# A nanobody against a Mycolicibacterium DUF4226 domain-containing protein

Target sequence: MAGEKGSEESAAGISEREEQLVDRNARAIEIDRDLDAIVKGAHDSMLDYRERLDRISAEIEQHVSTMQSQLSDTPMGTAELHRFLLAKQQQIATILAEAQADASRRREQLARLNYPNRLDR

Starting nanobody, numbered sequentially along the chain: QVQLVESGGGLVQAGGSLRLSCAASGSTSSIIYSGWYRQAPGKQRELVAAISKSGRTVYADSVKGRFTLSRDNAKNTVYLQMNSLKPEDTAVYYCNVLALALYWGQGTQVTVSS

This is the structural model for those sequences.
């Protein structure tokens, strides 16, 4: 009774530790995969924001290039340029707000990836 | 945020020259457009010259050939060289910059006497 009970507890203790190690390893692998997905998503989003900002810069470049024929002595050309620049400022502000919100969401996702410390107990 | 400091205005005789400066400080790497505008008394503000991020320039017809816009990236400064000045060039000259917002200088007076 005591010897069998001690042997069973010792074998159960070893088997339980092995299961905890396998489970902890599986959780770590899953967390690593989730981390990789978050990092890839952040990278893809940064590329998208950069491309959108580059397009706005290119639009300003093209507008400046065409204004030479439209900037003869009229106040309307000046007002048109001013309105155009204000619209571009708003587009830039929108992109930056989206990037800030995206960064906040990804910080929350990362915070939820905490590796469990409880298995050591 | 960008701060602009304009300088170089003053009184000059017709046919003379002035060089205006617009020095930018702060987050200057985000600047994608710089320009000079002017406003004469009783008139609307009008574009004089502009320079894009790549260095492409545009000029109002009334100043083309007389005014030259240039940029010194090391000093974050845009210059307007004004040659062959005429009394009709008399105005307050404003620098502006597009970055994360549209920024304006406080203006510098240019007065051309006949």
């Amino acid at each position: 009774m005591a010897g069998e009970k001690g042997s069973e507890e010792s074998a159960a203790g070893i088997s339980e530790r092995e299961e905890q190690l396998v489970d902890r390893n599986a959780r770590a692998i899953e967390i690593d995969r989730d981390l990789d997905a978050i990092v890839k998503g952040a990278h893809d989003s940064m590329l998208d924001y950069r491309e959108r900002l580059d397009r706005i810069s290119a639009e300003i470049e093209q507008h400046v290039s065409t204004m030479q024929s439209q900037l003869s002595d009229t106040p309307m050309g000046t007002a048109e340029l001013h309105r155009f620049l204000l619209a571009k400022q708003q587009q830039i502000a929108t992109i930056l707000a989206e990037a800030q919100a995206d960064a906040s969401r990804r910080r929350e996702q990362l915070a939820r990836l905490n590796y469990p410390n409880r298995l050591d107990r | 945020q960008v701060q602009l400091v304009e300088s170089g205005g003053g009184l000059v005789q017709a046919g003379g020259s002035l060089r205006l400066s617009c020095a930018a400080s702060g987050s200057t790497s985000s600047i994608i457009y710089s320009g000079w505008y002017r406003q004469a008394p009783g008139k609307q503000r009008e574009l004089v010259a502009a320079i894009s991020k790549s260095g492409r320039t545009v000029y109002a017809d009334s100043v083309k050939g007389r005014f030259t816009l240039s940029r010194d990236n090391a000093k974050n400064t845009v210059y307007l060289q004004m040659n062959s000045l005429k009394p009709e060039d008399t105005a307050v000259y404003y620098c502006n910059v597009l970055a994360l917002a549209l920024y304006w200088g406080q203006g510098t007076q240019v007065t051309v006497s006949s």

Every structure and binding outcome here is a computational prediction, not a measurement.

## CDR1 and its neighbours

For the nanobody's I32S/L98Y variant, in which direction does predicted binding move?

Downward. In the starting design, binder I32 in CDR1 rests against target I60, and binder L98 in CDR3 meets target Q89. The variant cannot be placed on the target with confidence, so its contacts are unknown. Serine offers less nonpolar surface and tyrosine needs more room, and either could be responsible. The starting design remains the incumbent, the best so far and the basis for the next swap.

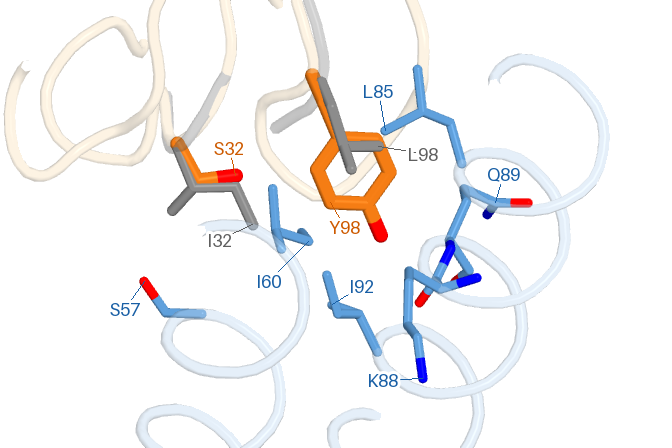
I32S/L98Y laid onto the earlier pose near target I60, L85, Q89 and I92, with old side chains gray, new ones orange and target residues blue. Here and below, any dashes link polar atoms that lie close in one sampled model; a bond that most other predictions lack is treated as absent in the text.

Is I32V something I'd regret ordering?

Not really; predicted binding is about unchanged. Valine keeps isoleucine's contact with target I60 and also meets S57. Both side chains are branched and nonpolar, and one carbon less seems to matter little. The incumbent stays.

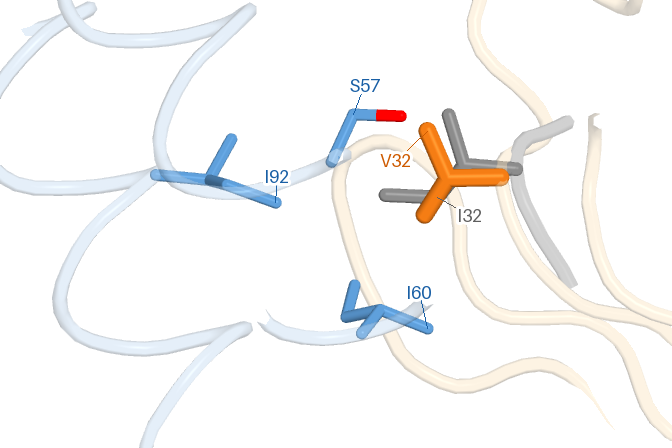
I32V beside target S57, I60 and I92.

I'm deciding whether to order I32W. Is it expected to bind better or worse than the incumbent?

Far better. Where isoleucine reaches only target I60, tryptophan spreads across L53, I56, I60 and I92. Its broad ring probably helps in this design by covering nonpolar surface on both target helices. Elsewhere, binder framework residues Y37 and Q44 gain contacts with target L81 and P75, respectively. I32W is carried forward in the new incumbent.

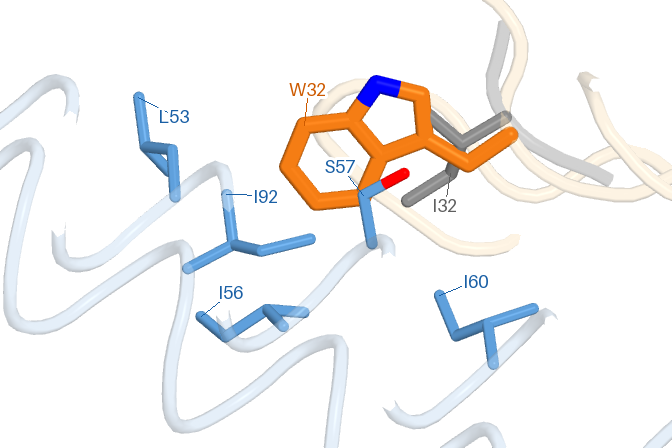
I32W beside target L53, I56, S57, I60 and I92.

Up, down or flat: how does W32I/L102E affect predicted binding?

Sharply down. The incumbent's W32 covers the patch around target I60, while its CDR3 residue L102 lies against target L85, L86 and Q89, with a backbone hydrogen bond to Q89. No reliable pose emerges for the variant. Undoing the tryptophan swap could account for the drop, though a charge beside two target leucines may add to it. Neither swap is kept.

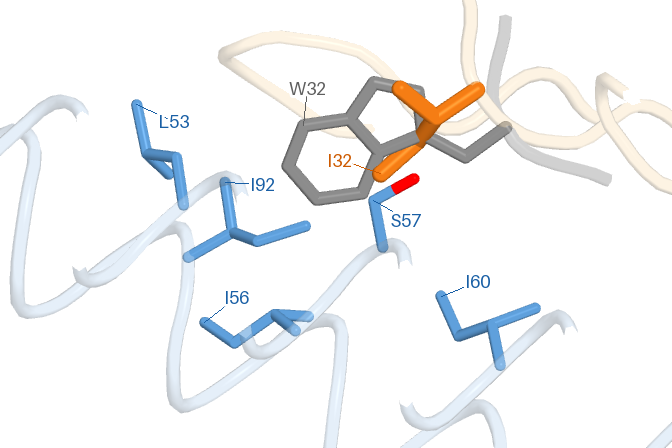
W32I beside target L53, I56, I60 and I92.

Is modelled binding increased, decreased or unchanged by W32I/K53S?

Decreased. Isoleucine meets target S57 and I60 but gives up tryptophan's reach to L53, I56 and I92. In CDR2, binder K53 makes a backbone hydrogen bond to target E61, whereas serine only grazes S57 and E61. Both sites lose contact, and the cost cannot be divided between them. The incumbent stays.

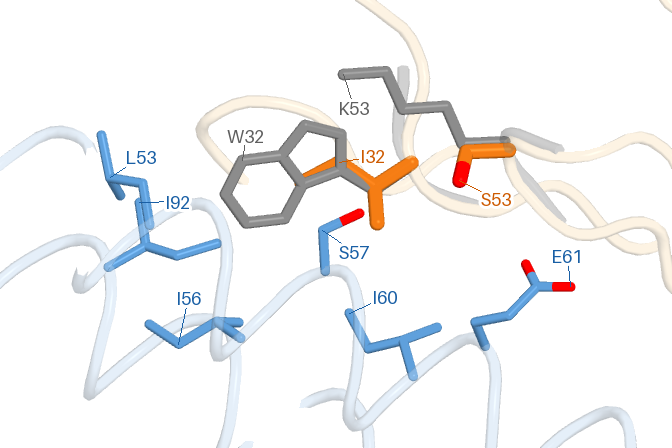
W32I/K53S near target L53, I56, S57, I60, E61 and I92.

Is the predicted effect of Y33R on affinity positive, negative or null?

Strongly negative. The incumbent's Y33, in CDR1, sits among target V64, L81 and L85. With arginine there, the complex has no trustworthy model. The likely problem is that these nonpolar neighbours offer a positive charge nothing to replace the water it would shed. Tyrosine stays.

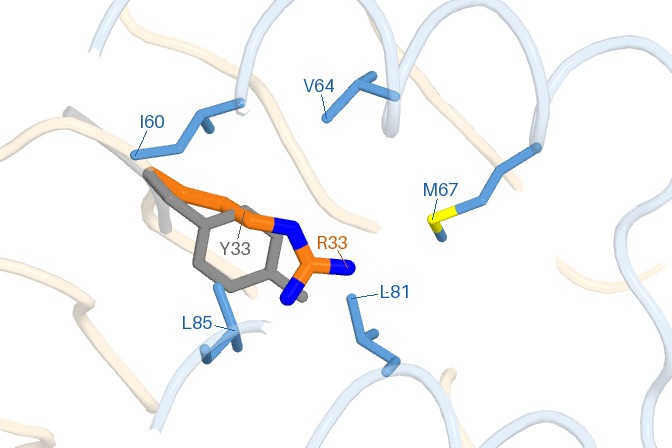
Y33R laid onto the earlier pose among target I60, V64, L81 and L85.

Which way does predicted binding go with W32H/Y33W?

Steeply downward. Histidine hydrogen-bonds to target S57 and touches I60, but loses L53, I56 and I92. Tryptophan at 33 keeps tyrosine's partners, target V64, L81 and L85, and adds I60. Farther away, binder Y37 leaves target L81, binder L102 leaves target L85, and binder D61 loses its backbone hydrogen bond to target D73. The bulkier ring at 33 may unsettle the fit, but its effect cannot be separated from that of histidine. The incumbent stays.

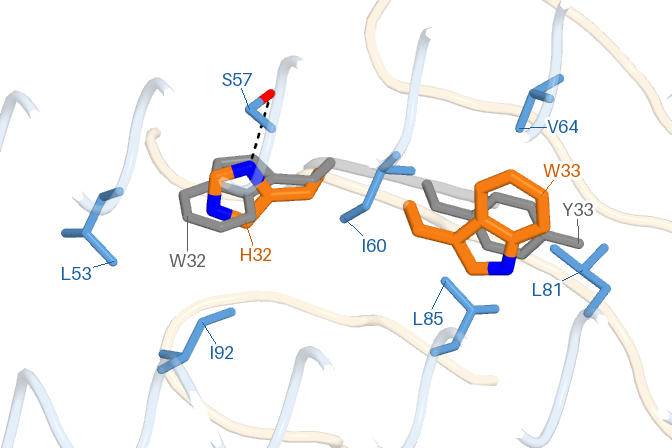
W32H/Y33W near target L53, S57, I60, V64, L81, L85 and I92.

## CDR3 and the other loops

Would I regret ordering L100F/A101T?

Not really; computed binding is about the same. Binder position 100 in CDR3 leans on target L96 whether it is leucine or phenylalanine. Position 101 only skims target Q89, as either alanine or threonine. The larger side chains find no new partners, which may explain the lack of gain. Neither is adopted.

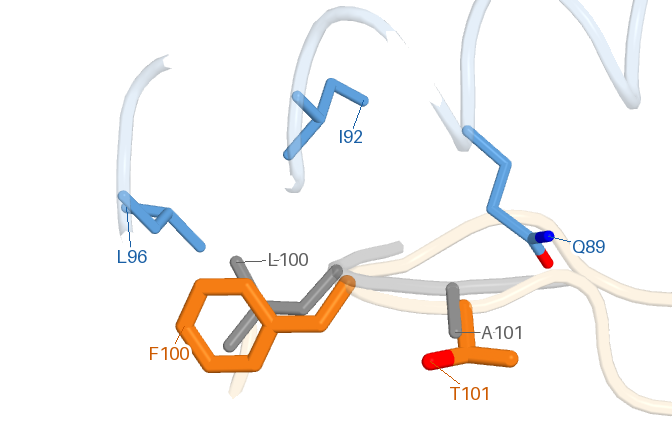
L100F/A101T beside target Q89, I92 and L96.

Should I expect Y33K to bind better or worse than the incumbent?

Far worse. Tyrosine's ring nestles against target V64, L81 and L85, while the lysine variant has no dependable placement. Lysine is slimmer than arginine yet fares similarly, suggesting that their shared charge suits this greasy patch poorly. Tyrosine stays.

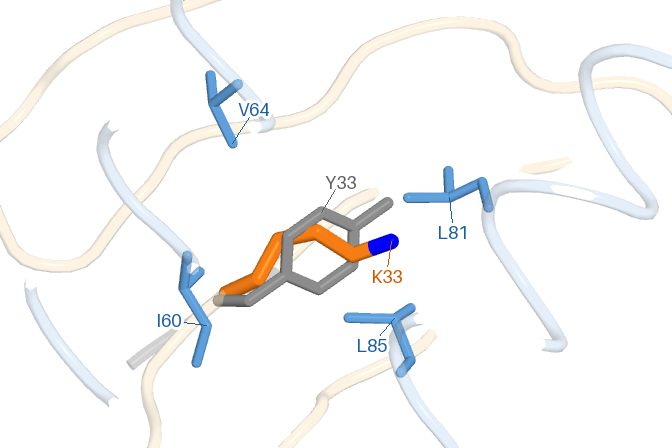
Y33K laid onto the earlier pose among target I60, V64, L81 and L85.

Does Y59L/L102E send predicted binding up, down or leave it flat?

It sends it far down. Binder position 59 in CDR2 is marginal either way: tyrosine brushes target L71, and leucine brushes Q68. At binder position 102, leucine's contacts with target L85, L86 and Q89, including the backbone hydrogen bond, give way to glutamate's faint touches on H82, L86 and Q89. Binder V58 gains target V64, but binder Y37 loses target L81. The charge near nonpolar surface is the likelier cause, although L102E is not tested alone. The incumbent stays.

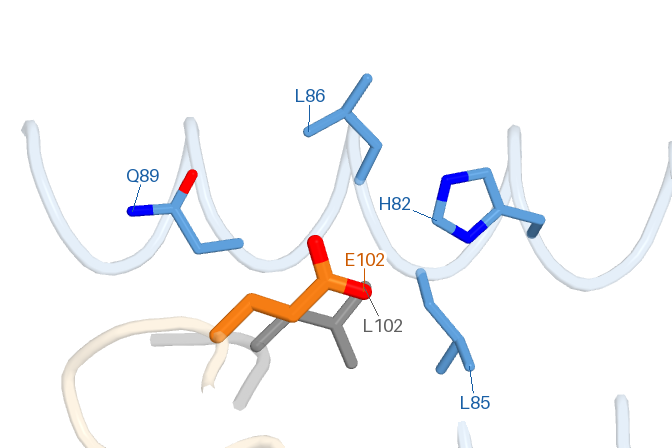
L102E beside target H82, L85, L86 and Q89.

## Around target E61 and L85

Does S52G/L98N leave modelled binding increased, decreased or unchanged?

Greatly decreased. Binder S52 in CDR2 hydrogen-bonds to target E61 and touches V64, while binder L98 contacts target I60 and Q89. The variant's position on the target is too uncertain to read. Glycine removes a hydroxyl and may loosen the loop, and asparagine puts a polar amide in place of a nonpolar contact. Either could hurt, and neither is kept.

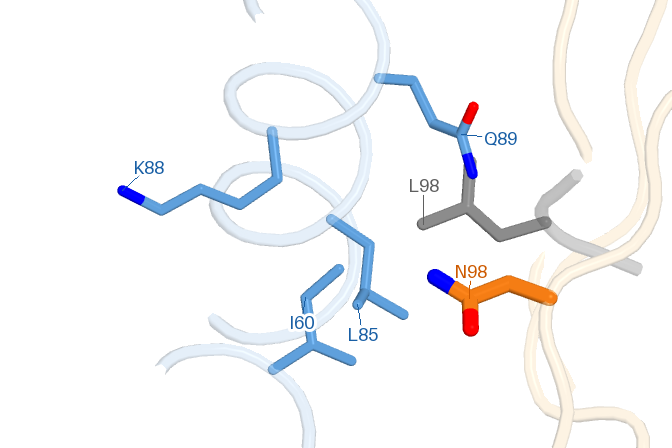
L98N near target I60, L85, K88 and Q89.

Is K53Y predicted to have a positive, negative or null effect on affinity?

Negative. Binder position 53 keeps its backbone hydrogen bond to target E61, and binder S52 gains further contact with that glutamate. However, binder T57 loses a backbone hydrogen bond to target Q68. Lysine's charge may also complement E61 in a way tyrosine cannot, though the local contacts alone do not explain the drop. Lysine stays.

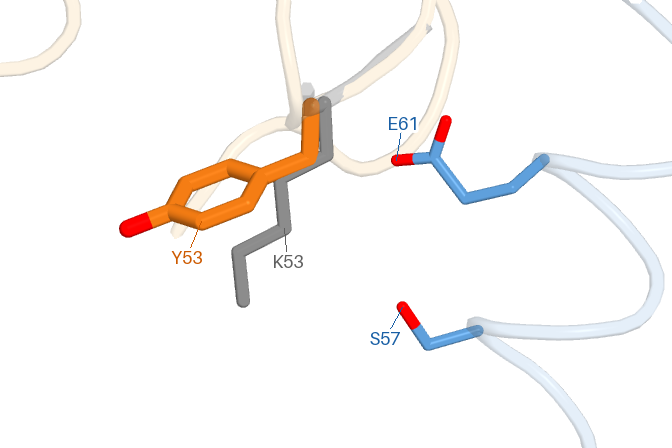
K53Y beside target S57 and E61.

In which direction does L98M shift computed binding?

There is no clear shift. Leucine meets target I60 and Q89, whereas methionine leaves I60 and lies along L85, K88 and Q89. Binder Y37 loses target L81, and binder D61 loses its backbone hydrogen bond to target D73. The flexible, nonpolar methionine appears to trade one set of contacts for a comparable one. Leucine stays.

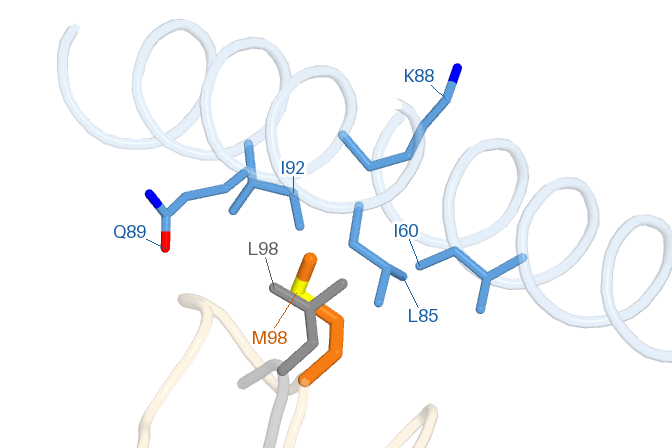
L98M among target I60, L85, K88, Q89 and I92.

Is Y33I/L102M an order I'd regret?

No, predicted binding improves. At binder position 33, tyrosine's contacts with target V64, L81 and L85 become isoleucine's with I60 and L85. Methionine at 102 keeps target L85, L86 and Q89, though without the backbone hydrogen bond.

The framework contacts shift too. Binder Y37 leaves target T78 and L81 to lie against H82 and hydrogen-bond with it. Binder L47 gains side-chain contact with target T78, and binder Q44 leaves target P75. Both new side chains are nonpolar and may let the nanobody settle more comfortably, but neither can be credited alone. Both join W32 in the new incumbent.

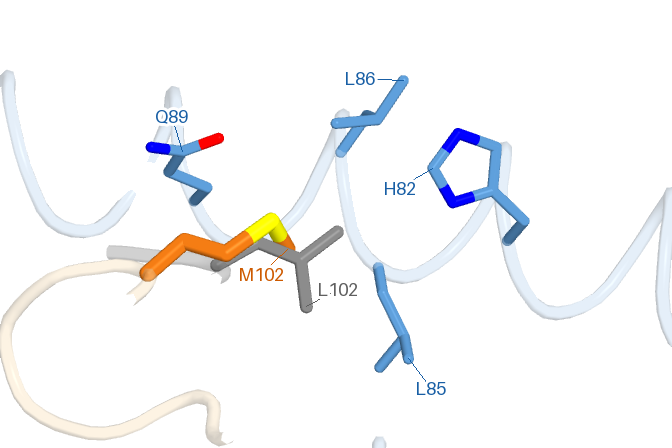
L102M beside target H82, L85, L86 and Q89.

I'm weighing up W32D. Is it predicted to bind better or worse than the incumbent?

Neither; it is about the same. Tryptophan here covers target L53, I56, S57, I60 and I92. Aspartate keeps only S57 and I60, and hydrogen-bonds to S57. Binder L98 also loses target I92, and binder L100 loses target L53.

The contacts do not readily explain why so much loss costs so little. The hydrogen bond may compensate in part, or the design with I33 and M102 may depend less on position 32. Tryptophan's earlier advantage therefore seems to depend on context. The incumbent stays.

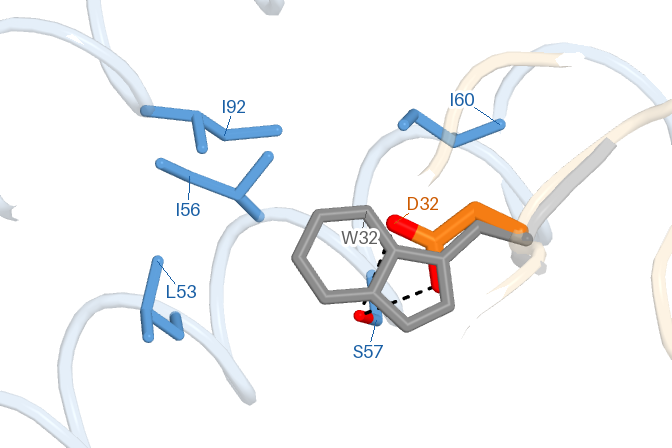
W32D beside target L53, I56, S57, I60 and I92.

Up, down or flat: what does S52K do to predicted binding?

Far down. Serine hydrogen-bonds to target E61 and fits against V64, while the lysine variant yields no convincing pose. A positive charge might seem to suit E61, but lysine is probably too long for this spot. Together with the glycine design, this suggests that a short hydrogen-bonding side chain fits best. Serine stays.

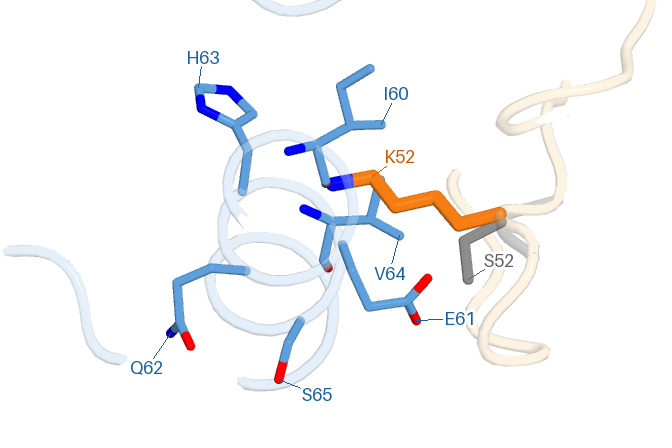
S52K laid onto the earlier pose near target I60, E61, V64 and S65.

## What the target wants from a binder

The best design overall carries I32W/Y33I/L102M. It is predicted to bind far better than the starting nanobody, and its interface is modelled with confidence.

Final sequence: QVQLVESGGGLVQAGGSLRLSCAASGSTSSIWISGWYRQAPGKQRELVAAISKSGRTVYADSVKGRFTLSRDNAKNTVYLQMNSLKPEDTAVYYCNVLALAMYWGQGTQVTVSS

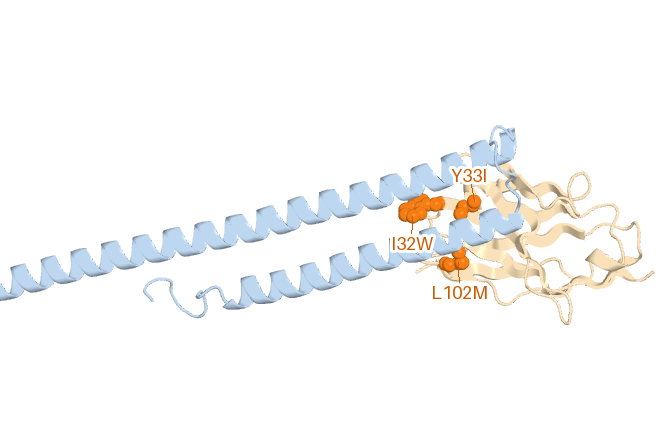
The final complex, with the target pale blue, the binder pale orange and side chains that differ from the start shown as orange spheres.

The predictions favor nonpolar side chains against the target's helical face around I60, L85, L86 and I92. Binder I33 and M102 do well as a pair, and position 98 accepts leucine or methionine. Tryptophan at 32 reaches target L53, I56 and I92 and gives the largest predicted gain, although aspartate matches it once I33 and M102 are present. Extra bulk at binder positions 100 and 101 brings no evident benefit.

At the polar edge, the predictions favor keeping CDR2's S52 and K53, which join binder S54 in hydrogen-bonding to target E61. Binder R56 adds a salt bridge to E61 and a hydrogen bond to target Q68. In the framework, Y37 hydrogen-bonds to target H82, and L47 rests against target T78 and L81. S54, R56, Y37 and L47 are never swapped, so their value is inferred from contacts alone.

The clearest swaps to avoid are arginine or lysine at binder position 33, lysine at 52 and, less severely, tyrosine at 53. Glutamate at 102, glycine at 52, tryptophan at 33, and asparagine or tyrosine at 98 also appear in designs with poorer predicted binding, but only alongside other swaps, so the case against each is less certain.